# Changing a nanobody against a YwqK family antitoxin

The target is a toxin-antitoxin system YwqK family antitoxin from Opitutae, possibly a single domain of it.

Target sequence: MLGFVSLLALMGCGSDEPEEAKPVSTDPALNPVVTSEPIPVAPDLTYIPGSDRDASEIMRDFGQPLSTLPVMDSNQSVLGPDGKVYSPGDEGALFTGKLRELYPDGRPAFESSYLEGVPHGNQLRWHESGHLALESLFEDGRLVGMKTRWWPDGRKREEEYWSDGRFRGRRLWDSDGRLTREELVNF

Starting nanobody, numbered sequentially rather than by an antibody scheme: QVQLQESGGGLVQPGGSLRLSCAASGSSISSYSMGWYRQDPGKGRELVALITSNGSTFYAGSVKGRFTISRDNAKNTVYLEMSSLKPEDTAVYYCNAQLYSGLRGYIQFWGQGTQVTVSS

Folding the sequences together gives this model.
Amino acid sequence: MLGFVSLLALMGCGSDEPEEAKPVSTDPALNPVVTSEPIPVAPDLTYIPGSDRDASEIMRDFGQPLSTLPVMDSNQSVLGPDGKVYSPGDEGALFTGKLRELYPDGRPAFESSYLEGVPHGNQLRWHESGHLALESLFEDGRLVGMKTRWWPDGRKREEEYWSDGRFRGRRLWDSDGRLTREELVNF
Amino acid sequence: QVQLQESGGGLVQPGGSLRLSCAASGSSISSYSMGWYRQDPGKGRELVALITSNGSTFYAGSVKGRFTISRDNAKNTVYLEMSSLKPEDTAVYYCNAQLYSGLRGYIQFWGQGTQVTVSS
Repeated sequence: MLGFVSLLALMGCGSDEPEEAKPVSTDPALNPVVTSEPIPVAPDLTYIPGSDRDASEIMRDFGQPLSTLPVMDSNQSVLGPDGKVYSPGDEGALFTGKLRELYPDGRPAFESSYLEGVPHGNQLRWHESGHLALESLFEDGRLVGMKTRWWPDGRKREEEYWSDGRFRGRRLWDSDGRLTREELVNF
Repeated sequence: QVQLQESGGGLVQPGGSLRLSCAASGSSISSYSMGWYRQDPGKGRELVALITSNGSTFYAGSVKGRFTISRDNAKNTVYLEMSSLKPEDTAVYYCNAQLYSGLRGYIQFWGQGTQVTVSS
């Protein structure tokens, strides 16, 4: 079994971007309140995700190729009171598999993999143009690694850096491909 | 977008039956998973029964075999048939609509609730 071969599937975090959780800006008026003891981030002047596992390592947790996992349309999923996703035909079984959503013409709109009811692995969303719109990586329900957004024409729009569910920074590009903002966040 | 109105609650003796209805307005329920939750005072809501847009059902263990959920998309209405009612079924029953969109996450709508009281 190839441990990192196969398609990636993702969960739609759907509505909320993490900006309400960790809005970070180089504009001092927009920075969050500094903690009582600002721990120096060793600013290697470029933010690099920490020692988190990469997507292929995370996908090995499924213990089988992603192509063999069940696929469920997102509109058939059930959110339990614990905030986890269940398969409705399994009498309360937590869902392990891929959620998907299609545009009306049948092209992919969203894919997300789940392990035991929480997002685990990559999450993908597409613009109606067919270009990738969003790619996120989850480990045990928490954002890790890089979350990338693209403009509808396929140019990069934003990279966010995450570790263990905590926002670590972002880069923004305008629609012409120019880097317009770069932020790092201390913990 | 979806507005939900429950009806059919009331007082019933142990062993009796009730039928709850949840009429939806504002949008069609055809793409939603529809559910019934119940809540005792001072406690959280618990799932009682759920029916997905394609008709798959889920029941809490405490009601399985006694309660039946159904939907009528043409009437934009969901039902809970309750039989063999017990005093522990006494609660406020809430209708719920859930939609998961990979673009927007889980979206939920709730009704205002209807009281079911099972006592002699």

Every structure and binding outcome here is a computational prediction, and none comes from an assay.

## G105Y

Binder G105, in CDR3, has no steady contact with the target. Is G105Y an upgrade?

No, it is a predicted downgrade. The candidate cannot be placed reliably on the target, perhaps because the loop needs glycine's flexibility or lacks room for a ring.

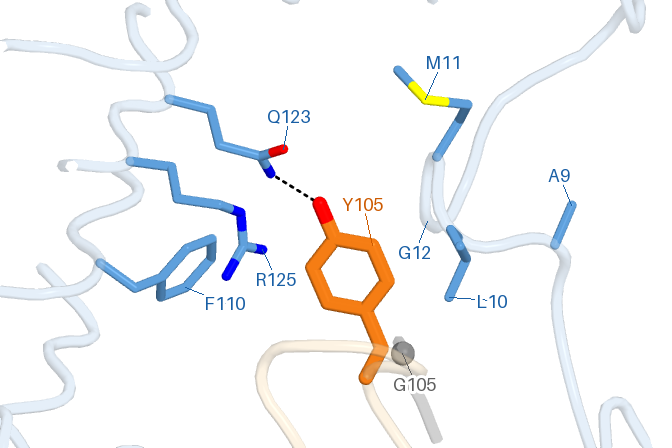
G105Y near target F110, Q123 and R125, with the old side chain gray, the new one orange and target residues blue. Dashes in these pictures mark polar contacts in a single prediction; the text goes by what most predictions agree on, which may be fewer bonds.

## S33K

Binder S33, in CDR1, grazes target N75 and S77. What does S33K do to the strength of the complex?

It is predicted to weaken it, and no dependable binding arrangement emerges. A long, charged lysine may crowd this small polar patch.

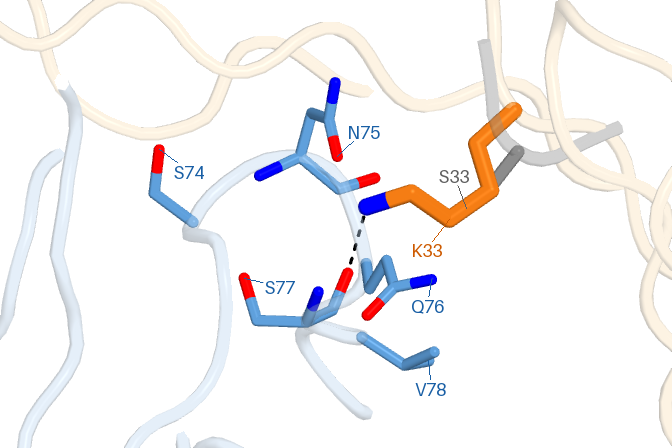
S33K beside target S74 through V78.

## S33G

S33G removes the side chain that brushes target N75 and S77. True or false: this candidate would outperform the working design?

False, the two are predicted to tie, so serine stays. The binder shifts and glycine makes no lasting contact. Staying small seems to matter more here than having a hydroxyl.

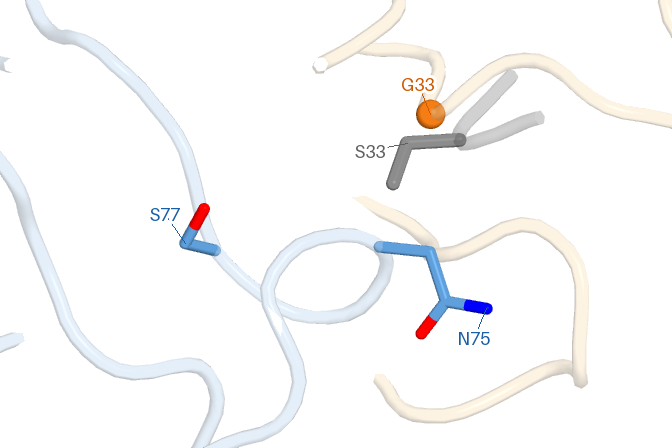
S33G with target N75 and S77.

## L50V

Binder L50, in CDR2, rests against target V78. Should we worry that L50V might wreck binding?

No, it is predicted to enhance binding greatly, and the candidate becomes the working design. Valine keeps the V78 contact, while binder S33 gains a hydrogen bond to the target's N75 backbone. The shorter hydrophobic side chain may let the surfaces settle closer.

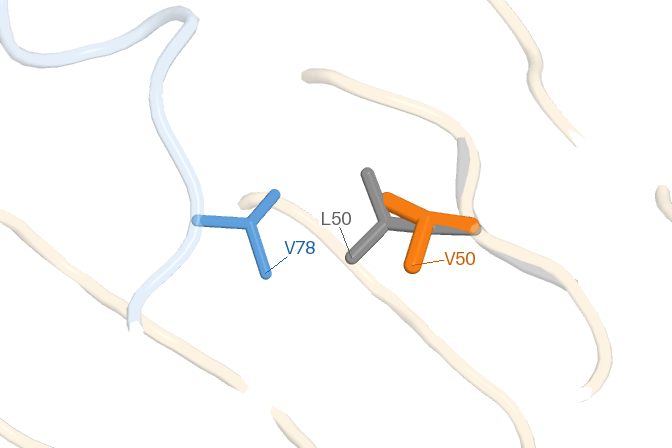
L50V at target V78, with the old binder laid onto the new pose.

## Y100L

Binder Y100, in CDR3, lies against target S74, L99 and F110. Which way does affinity move with Y100L?

Predicted affinity stays about level, and tyrosine is kept. The binder repositions, with leucine's backbone hydrogen-bonding to S74. Binder L103 picks up target Y103 and A109, but binder Y106 loses its hydrogen bond to target S77. These and other gains and losses plausibly cancel.

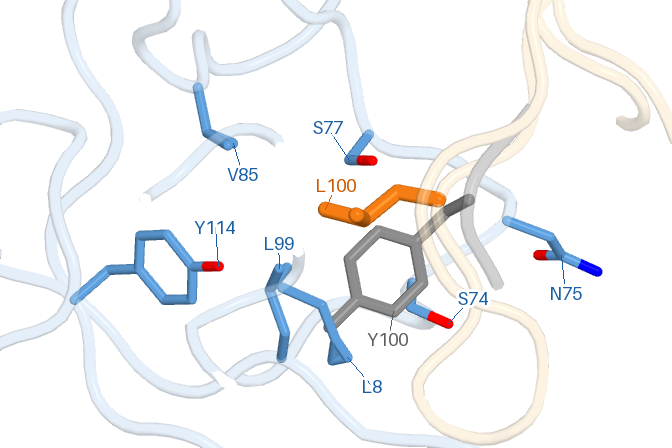
Y100L among target S74, N75, L99 and Y114.

## Y106W

Binder Y106, in CDR3, hydrogen-bonds to target S77 and touches S77, L79 and V85. Is Y106W an upgrade?

Yes, a predicted upgrade, and it joins L50V in the working design. Tryptophan covers target S77, V78 and L79, a largely hydrophobic stretch that may suit its broader ring. The binder also shifts: its T57 forms a backbone hydrogen bond with target G89 and its S101 bonds to target E101, though its S33 lets go of N75.

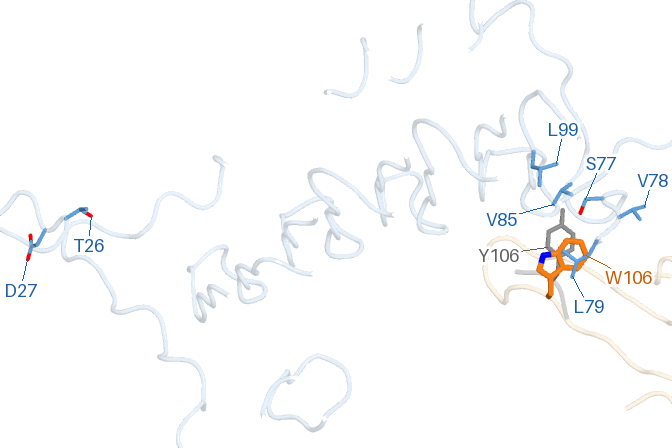
Y106W with target S77, V78, L79 and V85.

## Q98T

Binder Q98, in CDR3, hydrogen-bonds to the backbone of target L79. What does Q98T do to the complex?

It weakens it sharply in the prediction, leaving the binder's placement uncertain. Threonine is polar, but probably too short to reach that backbone.

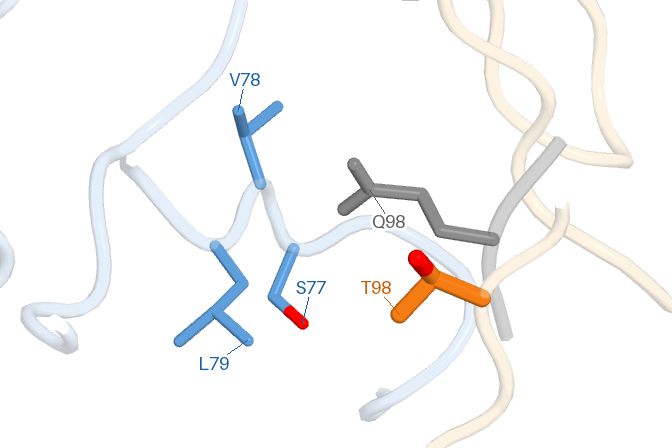
Q98T beside target S77, V78 and L79.

## G102A

The backbone of binder G102, in CDR3, hydrogen-bonds to target E101 and R125. True or false: G102A would outperform the working design?

False, it is predicted to underperform badly, with no trustworthy fit to the target. Even a methyl group may clash here, or disfavor a backbone shape that glycine adopts easily.

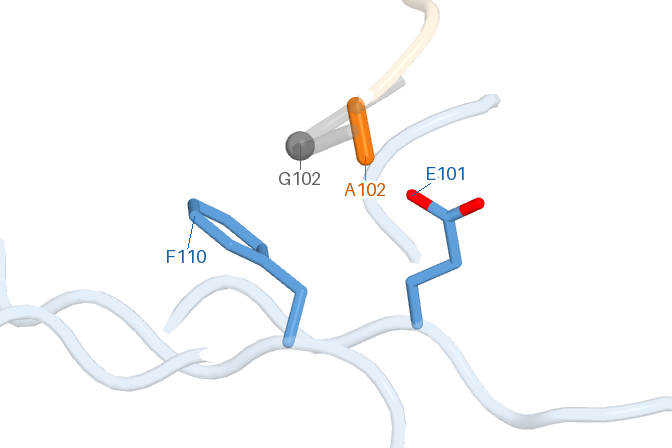
G102A near target E101 and F110, with the variant laid onto the earlier pose.

## G102K

G102K adds a positive charge to the glycine position that bonds with target E101 and R125. Is that cause for worry?

Yes, binding is predicted to worsen greatly, again without a reliable placement. Any attraction to E101 fails to compensate. Alongside alanine, this suggests that the position tolerates no side chain.

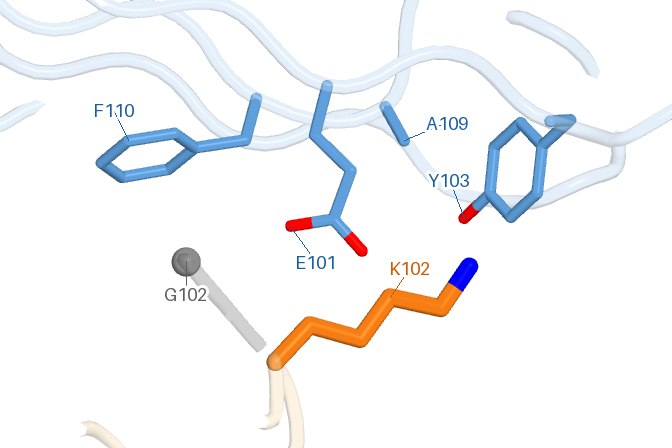
G102K near target E101, Y103, A109 and F110, with the variant laid onto the earlier pose.

## T52A

Binder T52, in CDR2, nestles against target Q76 and hydrogen-bonds to it. Which way does affinity move with T52A?

Steeply downward, by prediction. Alanine only skims target P88, and the binder shifts, losing the bonds from its N54 backbone to Q76 and from its S101 to target E101. Threonine's hydroxyl likely helps anchor the loop.

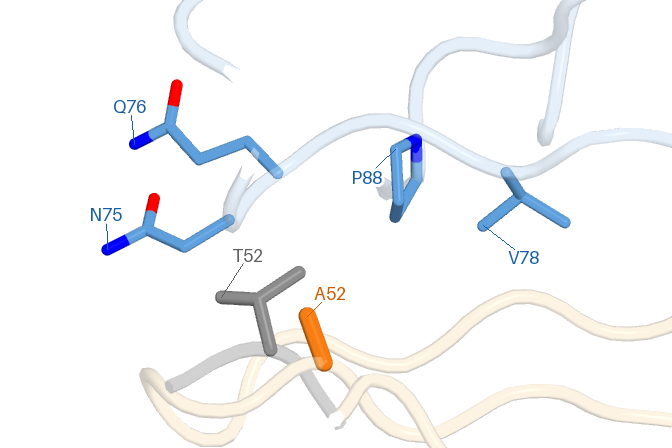
T52A with target N75, Q76, V78 and P88.

## N54Y

Binder N54, in CDR2, sits against target Q76 and hydrogen-bonds to it through both backbone and side chain. Is N54Y an upgrade?

No, the prediction is a downgrade. Tyrosine still touches Q76 but hydrogen-bonds to target N75 instead, apparently a poor trade for asparagine's compact polar grip.

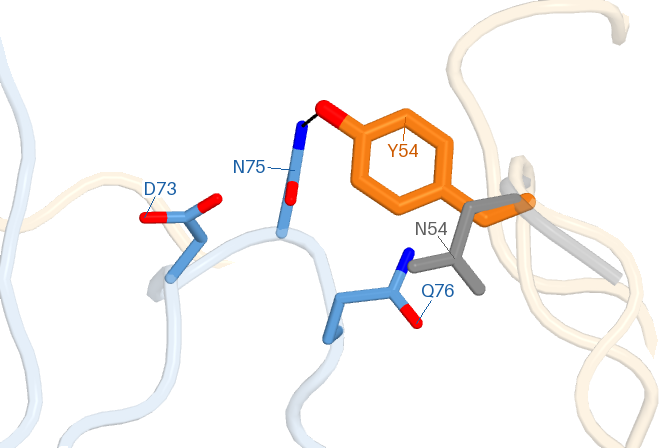
N54Y near target D73, N75 and Q76.

## S101D

Binder S101, in CDR3, hydrogen-bonds to target E101. What does S101D do to the strength of the complex?

The modelled complex is much weaker, and its arrangement becomes unreliable. Aspartate replaces a hydrogen-bond donor with a negative charge, which the glutamate probably repels.

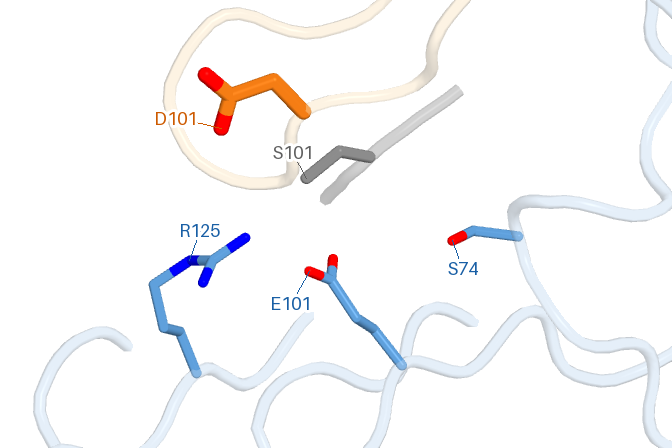
S101D with target S74, E101 and R125.

## Q98M

Q98M puts a nonpolar side chain of similar length in place of the glutamine bonded to target L79's backbone. True or false: it would outperform the working design?

False, it is expected to fall far short. Methionine touches L79 without the hydrogen bond, and the binder's N54 backbone and S101 lose their bonds too. Taken with threonine, this suggests the position needs both reach and polarity.

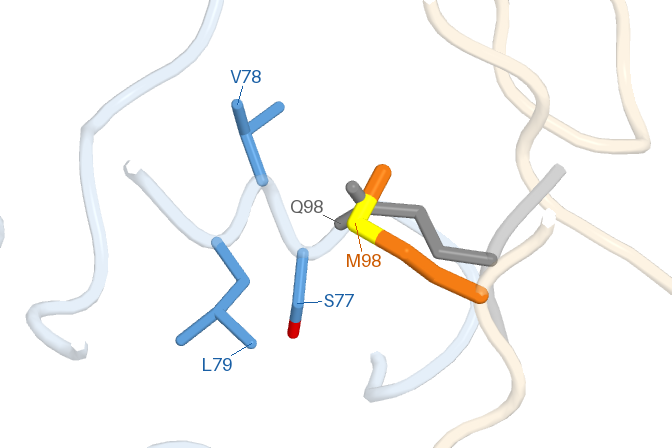
Q98M beside target S77, V78 and L79.

## L103F

Binder L103, in CDR3, leans on target R125. Should we worry about L103F?

Yes, predicted binding worsens. Phenylalanine still meets R125, but the binder moves, breaking the bonds from its S101 to target E101 and its N54 backbone to target Q76. Rings often stack well on arginine, yet this one may unseat its neighbors.

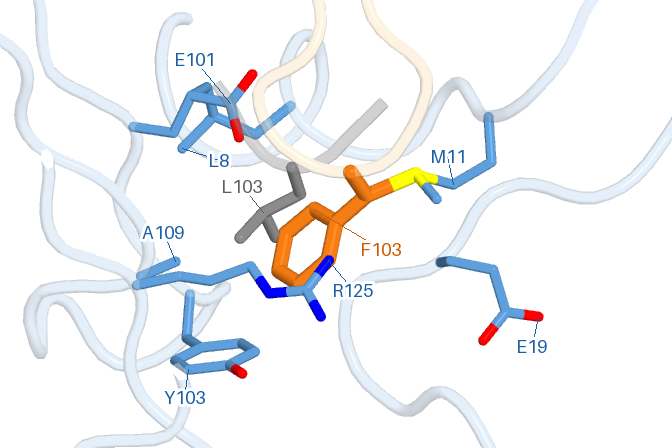
L103F near target E101, Y103, A109 and R125, with the old binder laid onto the new pose.

## L103Y

L103Y swaps the same leucine, against target R125, for a hydroxyl-bearing ring. Which way does affinity move?

The computed affinity drops a long way. Tyrosine keeps the R125 contact, but the binder shifts, the same hydrogen bonds break, and binder L99 leaves target N75. Both aromatics seem too bulky here.

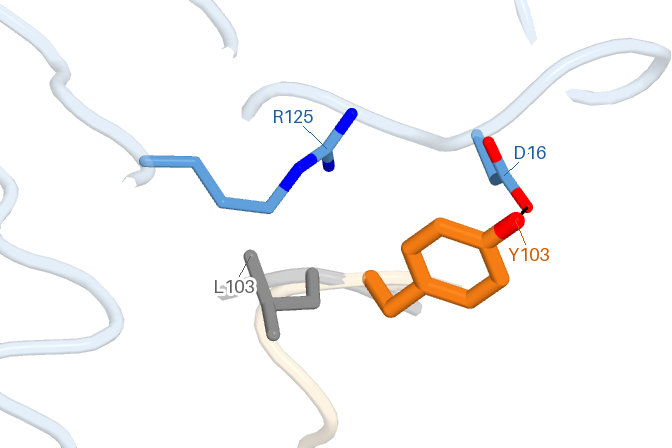
L103Y with target D16 and R125, with the old binder laid onto the new pose.

## F58L

Binder F58, in CDR2, contacts target Y86 and G92. Is F58L an upgrade?

Yes, it is predicted to be, and the working design takes it on. Leucine retains those contacts and adds target P88. A branched, more flexible side chain may follow this loop's contour better than a flat ring.

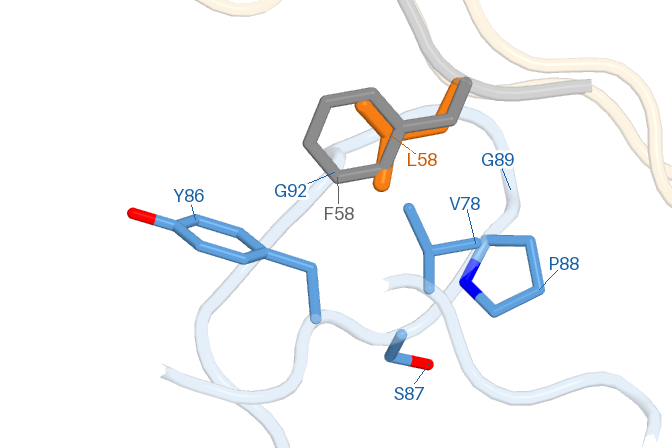
F58L with target Y86, P88 and G92.

## S101L

S101L replaces the binder serine that hydrogen-bonds to target E101 with a hydrophobic residue. What does that do to the complex?

It is predicted to weaken it, so serine stays. Leucine finds no steady partner, and the binder loses backbone bonds from N54 to target Q76 and from Y100 to target S74. As with aspartate, the missing hydroxyl is a likely cause.

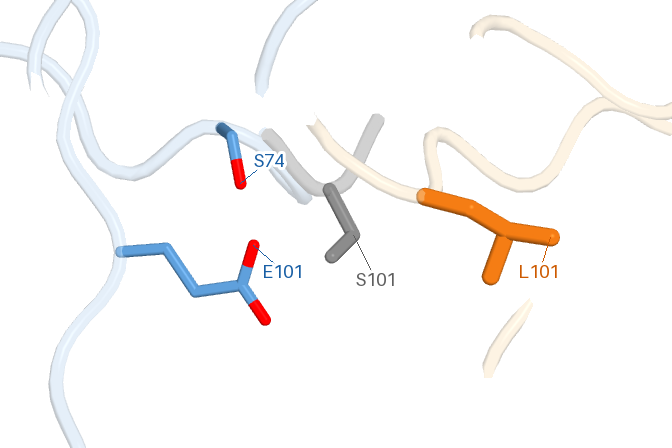
S101L near target S74 and E101.

## What the target wants from a binder

The best design carries L50V, Y106W and F58L. It is predicted to bind far better than the starting nanobody, with moderate confidence in the modelled interface.

Final sequence: QVQLQESGGGLVQPGGSLRLSCAASGSSISSYSMGWYRQDPGKGRELVAVITSNGSTLYAGSVKGRFTISRDNAKNTVYLEMSSLKPEDTAVYYCNAQLYSGLRGWIQFWGQGTQVTVSS

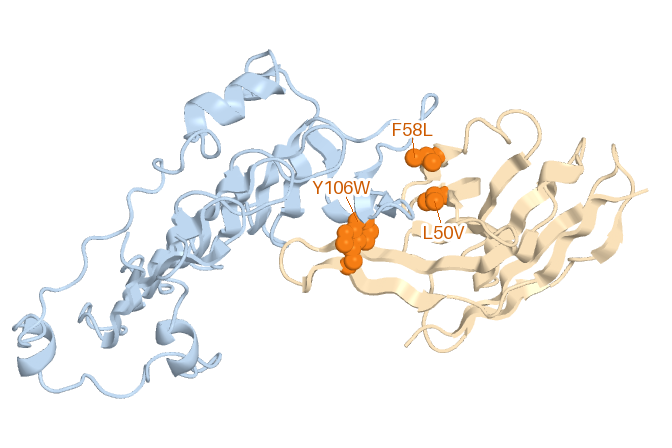
The whole final complex, with the target pale blue, the binder pale orange and the side chains that differ from the start as orange spheres.

The predictions favor well-sized hydrophobic side chains on the binder: valine at 50 against target V78, leucine at 58 against Y86, P88 and G92, and tryptophan at 106 across S77 to L79. At 103, they prefer leucine to an aromatic ring against target R125.

They also favor preserving the polar anchors. Binder T52 and N54, along with the untested S53, hold target Q76. Binder Q98 reaches the target's L79 backbone, while S101 and the G102 backbone engage target E101.

Binder position 100 accepts tyrosine or leucine, and 33 accepts serine or glycine. The changes to avoid, by these predictions, are lysine at 33, tyrosine at 105, a side chain at 102, a negative charge facing target E101, and trading an anchoring hydrogen bond for hydrophobic bulk.